Engineer: The target is a protein phosphatase 2C from Burkholderiaceae, and the binder is a 63-residue minibinder. Let's set down both chains first.

Target sequence: MSWRYIGASVVGTSHSKLELPCQDSSVVVEASGQNDARYLIAIASDGAGSARFAQVGAELTCETAARALTDFLAHSPDGILSIEPQALVEAVRVAIQDRATEGGSSMRDFACTVIGAVVGPEKALYFQIGDGAIVARRSGILECVFWPDGGEYANTTFFITDQDAQAHLQYRIDDRPEELALMTDGLQRLALVFSSKTVHAPFFDSMFAVLRTASVEACDELSGSLAAFLNSEPVNSRTDDDKTLILVSAVREAEV
Starting binder: MDDKQKKDVIKFLVKVFQFLLKDDLKKLKKKKKKKKDDTDKKVKKVKKKFPKSLKKLIKEVMS

Analyst: Every structure and binding effect we discuss is a computed estimate, and only experiments could confirm any of it.

Engineer: The first mutant is F19L/V61L. F19 sits on the binder's first helix and packs against H200, P202 and F203 of the target. V61, on the second helix, only grazes S225 and A228. Both replacements stay hydrophobic. What happens?

Analyst: The mutant is predicted to bind far worse, so the starting design remains the running best. The model finds no reliable placement for it on the target, which leaves no new contacts to read. Leucine lacks phenylalanine's aromatic ring, but the two replacements came together, and neither can be singled out.

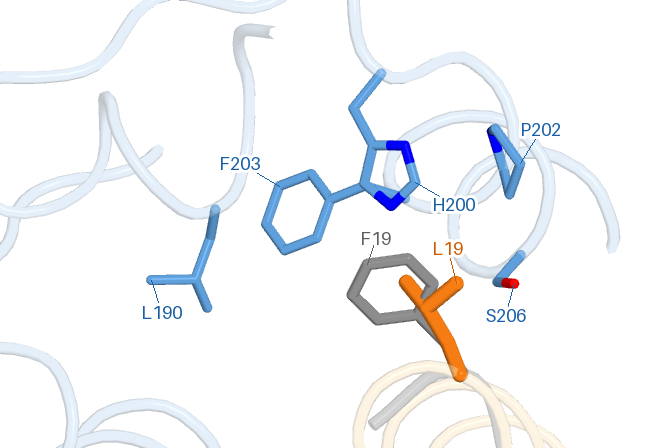
F19L in close-up, with the old side chain in gray, the new one in orange and target residues L190, H200, P202, F203 and S206 in blue. Only one of the repeated predictions is pictured each time, with dashes for its possible hydrogen bonds; a bond that most other predictions lack is treated as absent in the text.

Engineer: Next is F19V/L57K, again on the starting design. It puts a smaller hydrophobic residue at 19, against the same H200, P202 and F203. On the second helix, L57 packs on A228 of the target, and lysine would bring a charge there.

Analyst: Predicted binding is essentially unchanged, and the mutant is not carried forward. V19 still packs on P202 and F203 but no longer reaches H200, probably because valine is smaller. K57 has no lasting contact with the target. Elsewhere, Q5 loses its hydrogen bond to the backbone of E217 and D23 its salt bridge with R238, while V16 gains packing on F203. These gains and losses may roughly cancel.

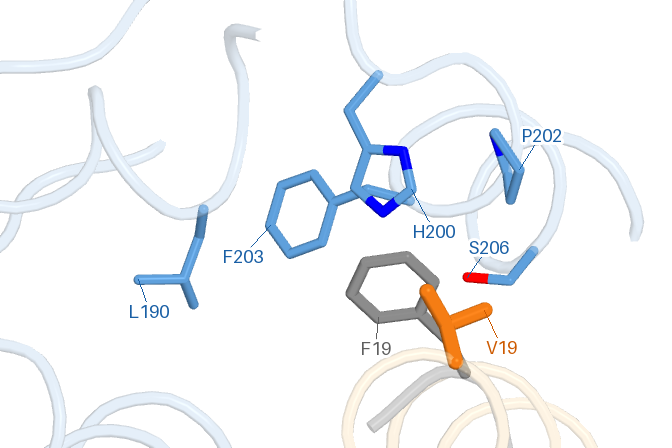
F19V in close-up, with target residues L190, H200, P202, F203 and S206.

Engineer: Now a single replacement, S53E. S53 is on the second helix and comes only lightly near P234 of the target. Glutamate is longer and negatively charged, and the target has an acidic residue, E233, next door.

Analyst: Predicted binding is stronger, and S53E becomes part of the running best. E53 now packs on P234, though it also sits close to E233, a like charge that should count against it. The longer side chain's added packing is a plausible reason for the gain, but the contacts explain it only in part.

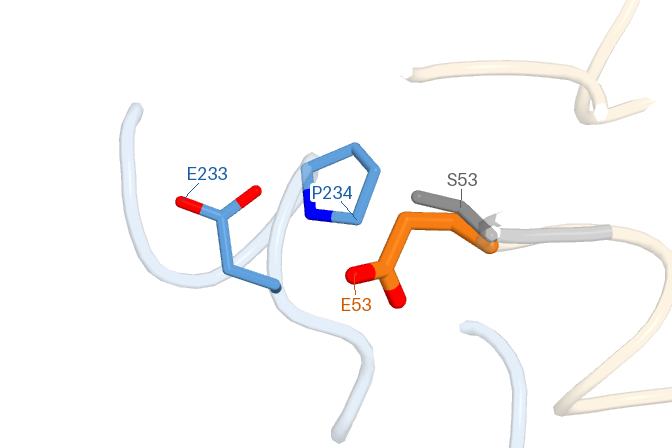
S53E in close-up, with target residues E233 and P234.

Engineer: With E53 in place, consider D23E. D23, on the first helix, forms a salt bridge with R238 of the target. Glutamate keeps the charge and adds length.

Analyst: The replacement is predicted to leave binding about where it was, so D23 stays. E23 gives up the salt bridge with R238 and instead hydrogen-bonds to and packs on H200. L20 also gains packing on P234. One polar partner seems to be traded for another, which would fit the flat result.

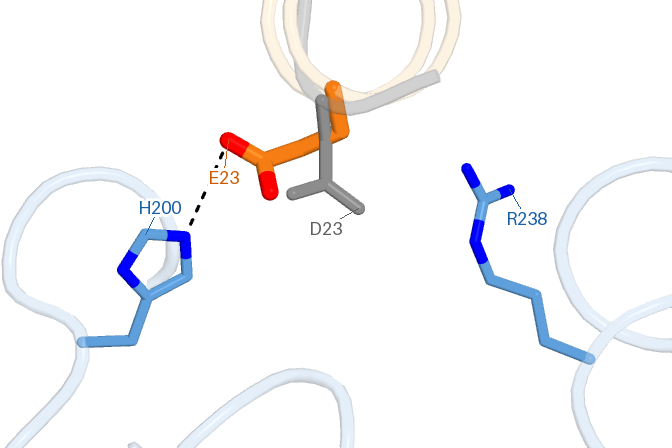
D23E in close-up, with target residues H200 and R238.

Engineer: What about K49R? K49 is on the second helix and makes a salt bridge with E233 of the target. Arginine is also positively charged.

Analyst: No clear change in predicted affinity, and K49 is kept. R49 forms the same salt bridge with E233. The likely reason is simple: the positive charge facing that glutamate is preserved.

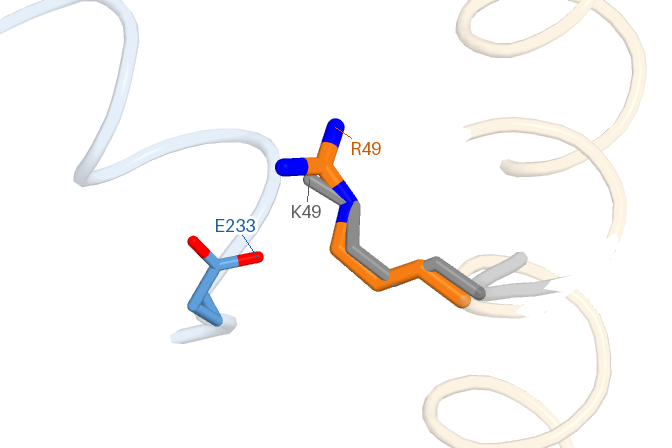
K49R in close-up, with target residue E233.

Engineer: The next mutant carries three replacements, M1Q/K11F/D24H. M1, in the loop at the binder's start, packs on E221 of the target. K11, on the first helix, packs on V210. D24, near that helix's far end, has a salt bridge with R238. So one hydrophobic residue turns polar, one charged residue turns aromatic, and an acid becomes histidine.

Analyst: The mutant is predicted to impair binding severely, and the running best is unchanged. The model settles on no dependable pose, so none of the three new residues has contacts worth interpreting. Replacing D24 removes the negative charge that pairs with R238, which may contribute, but the mutant can't separate that from the other two replacements.

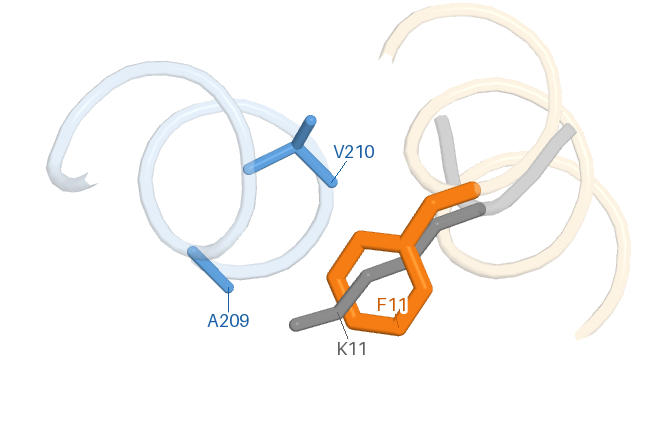
K11F in close-up, laid onto the earlier design's pose, with target residues A209 and V210.

Engineer: D8T/F19V brings valine back at position 19, where F19 still packs on H200, P202 and F203. This time its partner is D8, on the first helix, which packs on A214 of the target. Threonine there is uncharged.

Analyst: The mutant is predicted to bind better, and both replacements join the running best. T8 packs on L222, and V19 keeps P202 and F203. V16 now reaches F203, and L20 adds L190 and F203. D23 loses its salt bridge with R238. The wider hydrophobic contact may outweigh that loss, but the split of credit between T8 and V19 is unknown.

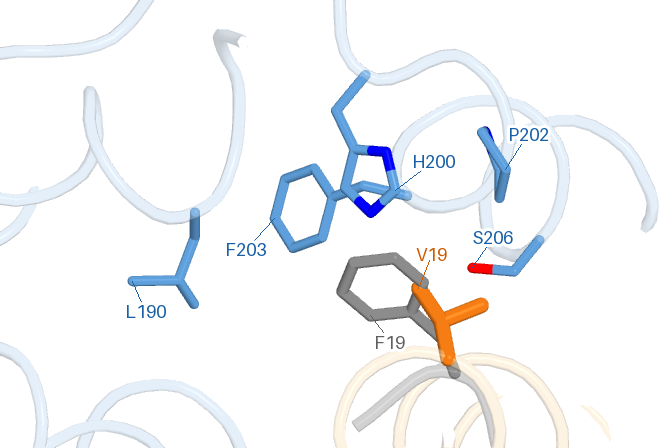
F19V in close-up, with target residues L190, H200, P202, F203 and S206.

Engineer: On that new background, K11D/D23E. K11 packs on V210 of the target. D23 now hydrogen-bonds to and packs on H200. One replacement reverses a charge, and the other lengthens an acid.

Analyst: Predicted affinity decreases, so neither is kept. D11 still packs on V210, and E23 keeps both kinds of contact with H200. The one listed loss is L20's packing on F203. That may matter, but the contacts shown hardly account for the drop.

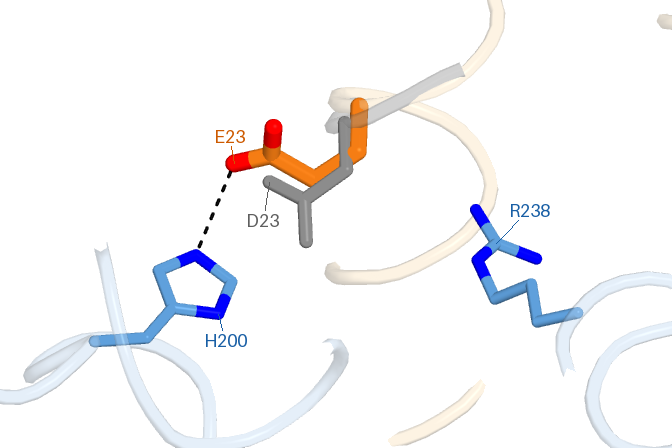
D23E in close-up, with target residues H200 and R238.

Engineer: Then K11D by itself, on the same running best. The old lysine's contact is again V210.

Analyst: Alone, K11D is predicted to diminish binding greatly, and K11 stays. D11 now scarcely meets V210. L20 again loses F203, and D23 loses its packing on H200. Aspartate is much shorter than lysine, so reduced reach toward V210 is a reasonable inference.

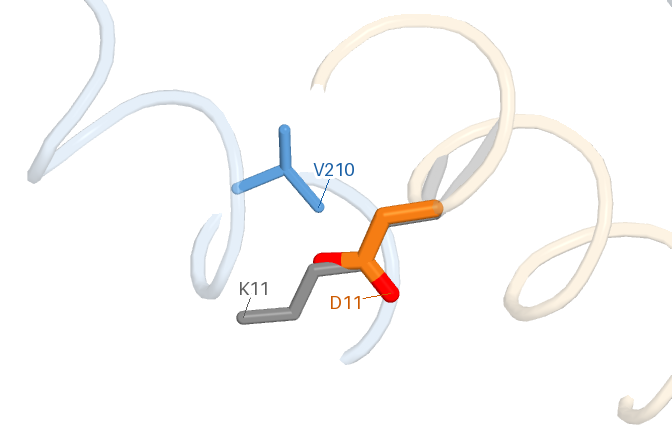
K11D in close-up, with target residue V210.

Engineer: V9A/F12Y works on the middle of the first helix. V9 packs on E221 of the target. F12 touches I6, M207, V210, L222, S225 and L226. Alanine is smaller than valine, while tyrosine keeps the ring and adds a hydroxyl.

Analyst: Predicted binding is far weaker, and the running best stands. No trustworthy pose emerges, so the new contacts are unknown. A polar hydroxyl may sit poorly among F12's mostly hydrophobic neighbors, but V9A changes at the same time and could share the blame.

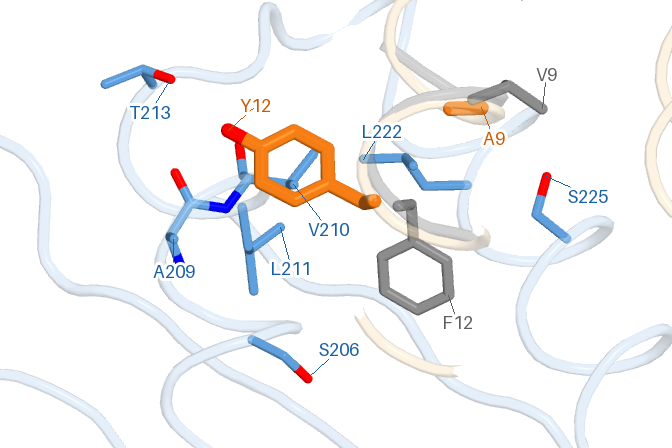
F12Y and V9A in close-up, laid onto the earlier design's pose, with target residues S206, A209, V210, L211, T213, L222 and S225.

Engineer: F17D/D24E/E53H is another triple. F17, on the first helix, packs on F229 and P234 of the target. D24 has its salt bridge with R238. E53, on the second helix, packs on E233 and P234 while lying near E233's like charge. Histidine would remove that clash of charges.

Analyst: The mutant is predicted to bind far worse, and all three old residues remain. The model again gives no firm placement. Putting a charged aspartate where F17 meets F229 and P234 is a likely problem, but the triple doesn't isolate it.

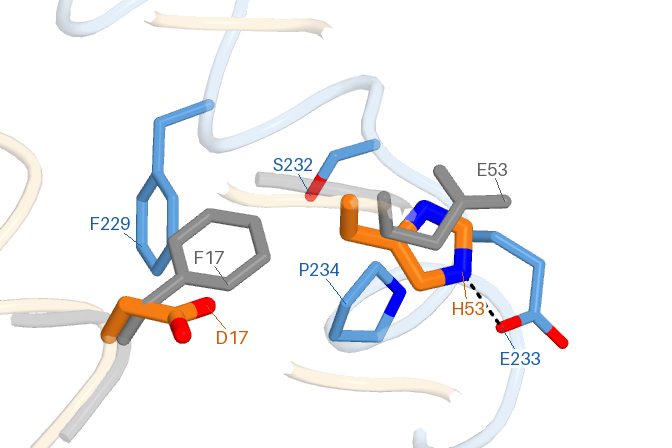
E53H and F17D in close-up, with target residues F229, S232, E233 and P234.

Engineer: F12H/K15E/L20V also spans the first helix. F12 has the same six target neighbors as before. K15 packs on S206 and A209. L20 packs on L190, F203, F229, P234 and R238, and its backbone hydrogen-bonds to R238.

Analyst: This mutant too is predicted to impair binding strongly, so nothing is carried forward. There is no convincing pose to interpret. Histidine is more polar than phenylalanine and valine is smaller than leucine, so hydrophobic contact may suffer, but the three effects can't be told apart.

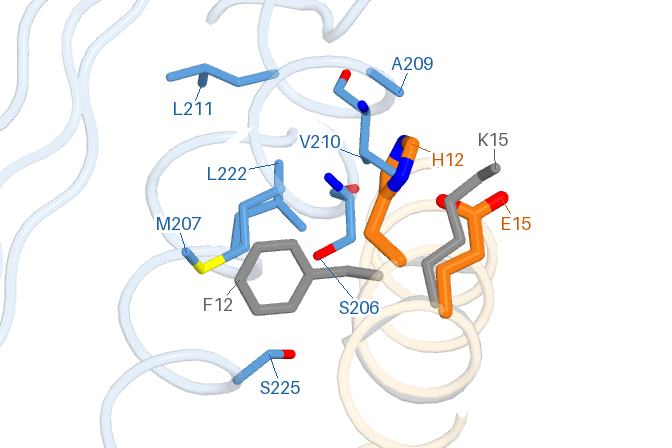
F12H and K15E in close-up, laid onto the earlier design's pose, with target residues S206, M207, A209, V210, L211, L222 and S225.

Engineer: Now K11E/K26V/F50Y. K11 packs on V210 of the target. K26, on the first helix, has no steady target contact. F50, on the second helix, packs on P234. The mutant reverses one charge, removes another and adds a hydroxyl to an aromatic ring.

Analyst: Predicted binding is stronger, and all three replacements enter the running best. E11 still packs on V210, and V26 remains without a steady contact. Y50 keeps P234 and adds a hydrogen bond to R238, while E53's side chain now hydrogen-bonds to the backbone of E233. The added polar contacts are a plausible reason, though no single replacement can claim the gain.

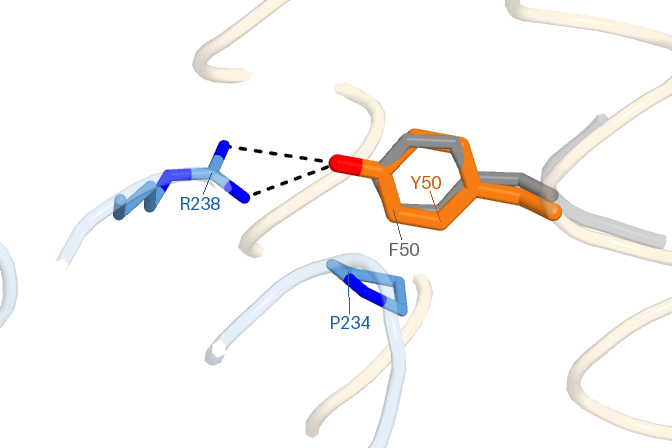
F50Y in close-up, with target residues P234 and R238.

Engineer: With those in place, K15R. K15 now packs on S206 and V210 of the target. Arginine keeps the positive charge on a larger side chain.

Analyst: Predicted affinity barely moves, and K15 is retained. R15 packs on S206 and A209 instead of S206 and V210. Q5 loses its hydrogen bond to the backbone of E217. The similar length and charge of the two residues probably explain why so little changes.

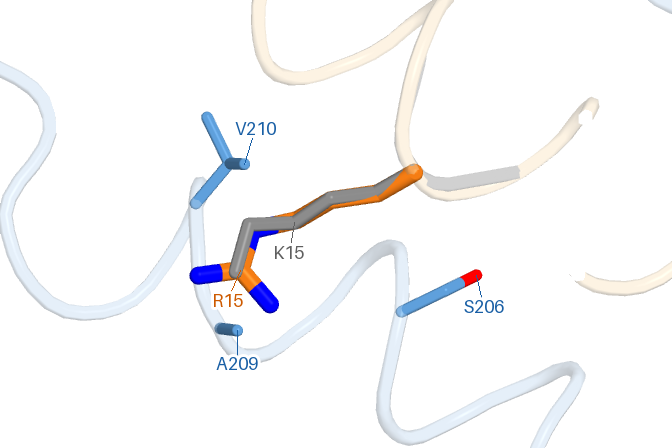
K15R in close-up, with target residues S206, A209 and V210.

Engineer: K15Q/V16R changes two neighbors. K15 packs on S206 and V210, and V16 packs on F203, M207 and F229 of the target. Glutamine is neutral, while arginine is large and charged.

Analyst: The mutant is predicted to diminish binding severely, and it is dropped. Q15 keeps only S206. R16 hydrogen-bonds to S206 and still packs on M207 and F229, but loses F203. V19 and L20 lose F203 as well, and Q5 loses its hydrogen bond to E217's backbone. A large charged residue probably disrupts this hydrophobic patch, though K15Q may add to the harm.

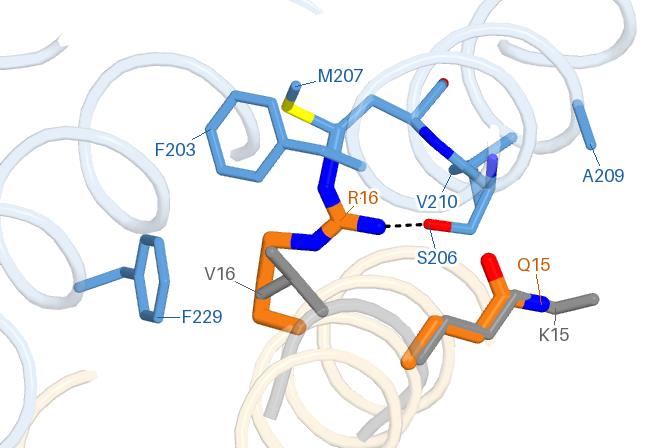
V16R and K15Q in close-up, with target residues F203, S206, M207, A209, V210 and F229.

Engineer: That was the last mutant. Which design stands at the end?

Analyst: The K11E/K26V/F50Y mutant, which also carries S53E and D8T/F19V. It is predicted to bind far better than the starting design, with a confidently modelled interface.

Final binder: MDDKQKKTVIEFLVKVFQVLLKDDLVKLKKKKKKKKDDTDKKVKKVKKKYPKELKKLIKEVMS

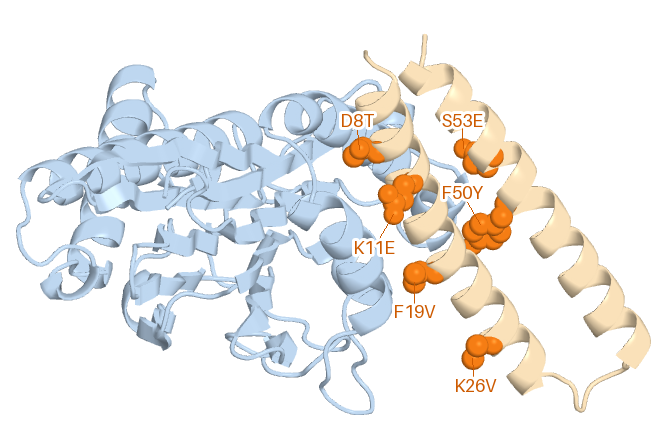
The whole final complex, with the target in pale blue, the binder in pale orange and the side chains that differ from the start as orange spheres.

Engineer: What does this target want from a binder?

Analyst: The predictions favor a first helix with a hydrophobic face. F12, V16, F17 and L20 carry most of it, meeting target residues such as M207, V210, L222, F203, F229 and P234. Keep them hydrophobic, with aromatic rings at 12 and 17. Polar or charged replacements at 12, 16 and 17 all appear in mutants predicted to fail badly, though always alongside other changes. Valine works at 19 in the final design, while leucine there was tried only in a failed pair.

Around that face, the chemistry is more selective. At 11, lysine and glutamate are both compatible with strong predicted binding, but the shorter aspartate is best avoided. At 15, lysine or arginine serves equally well. Position 23 accepts either acid near H200 and R238, and an acid at 24 can pair with R238.

On the second helix, glutamate at 53 is the clearest single gain, despite E233 nearby. A positive charge at 49 suits E233, and tyrosine at 50 can meet both P234 and R238, although its own share of the gain is untested.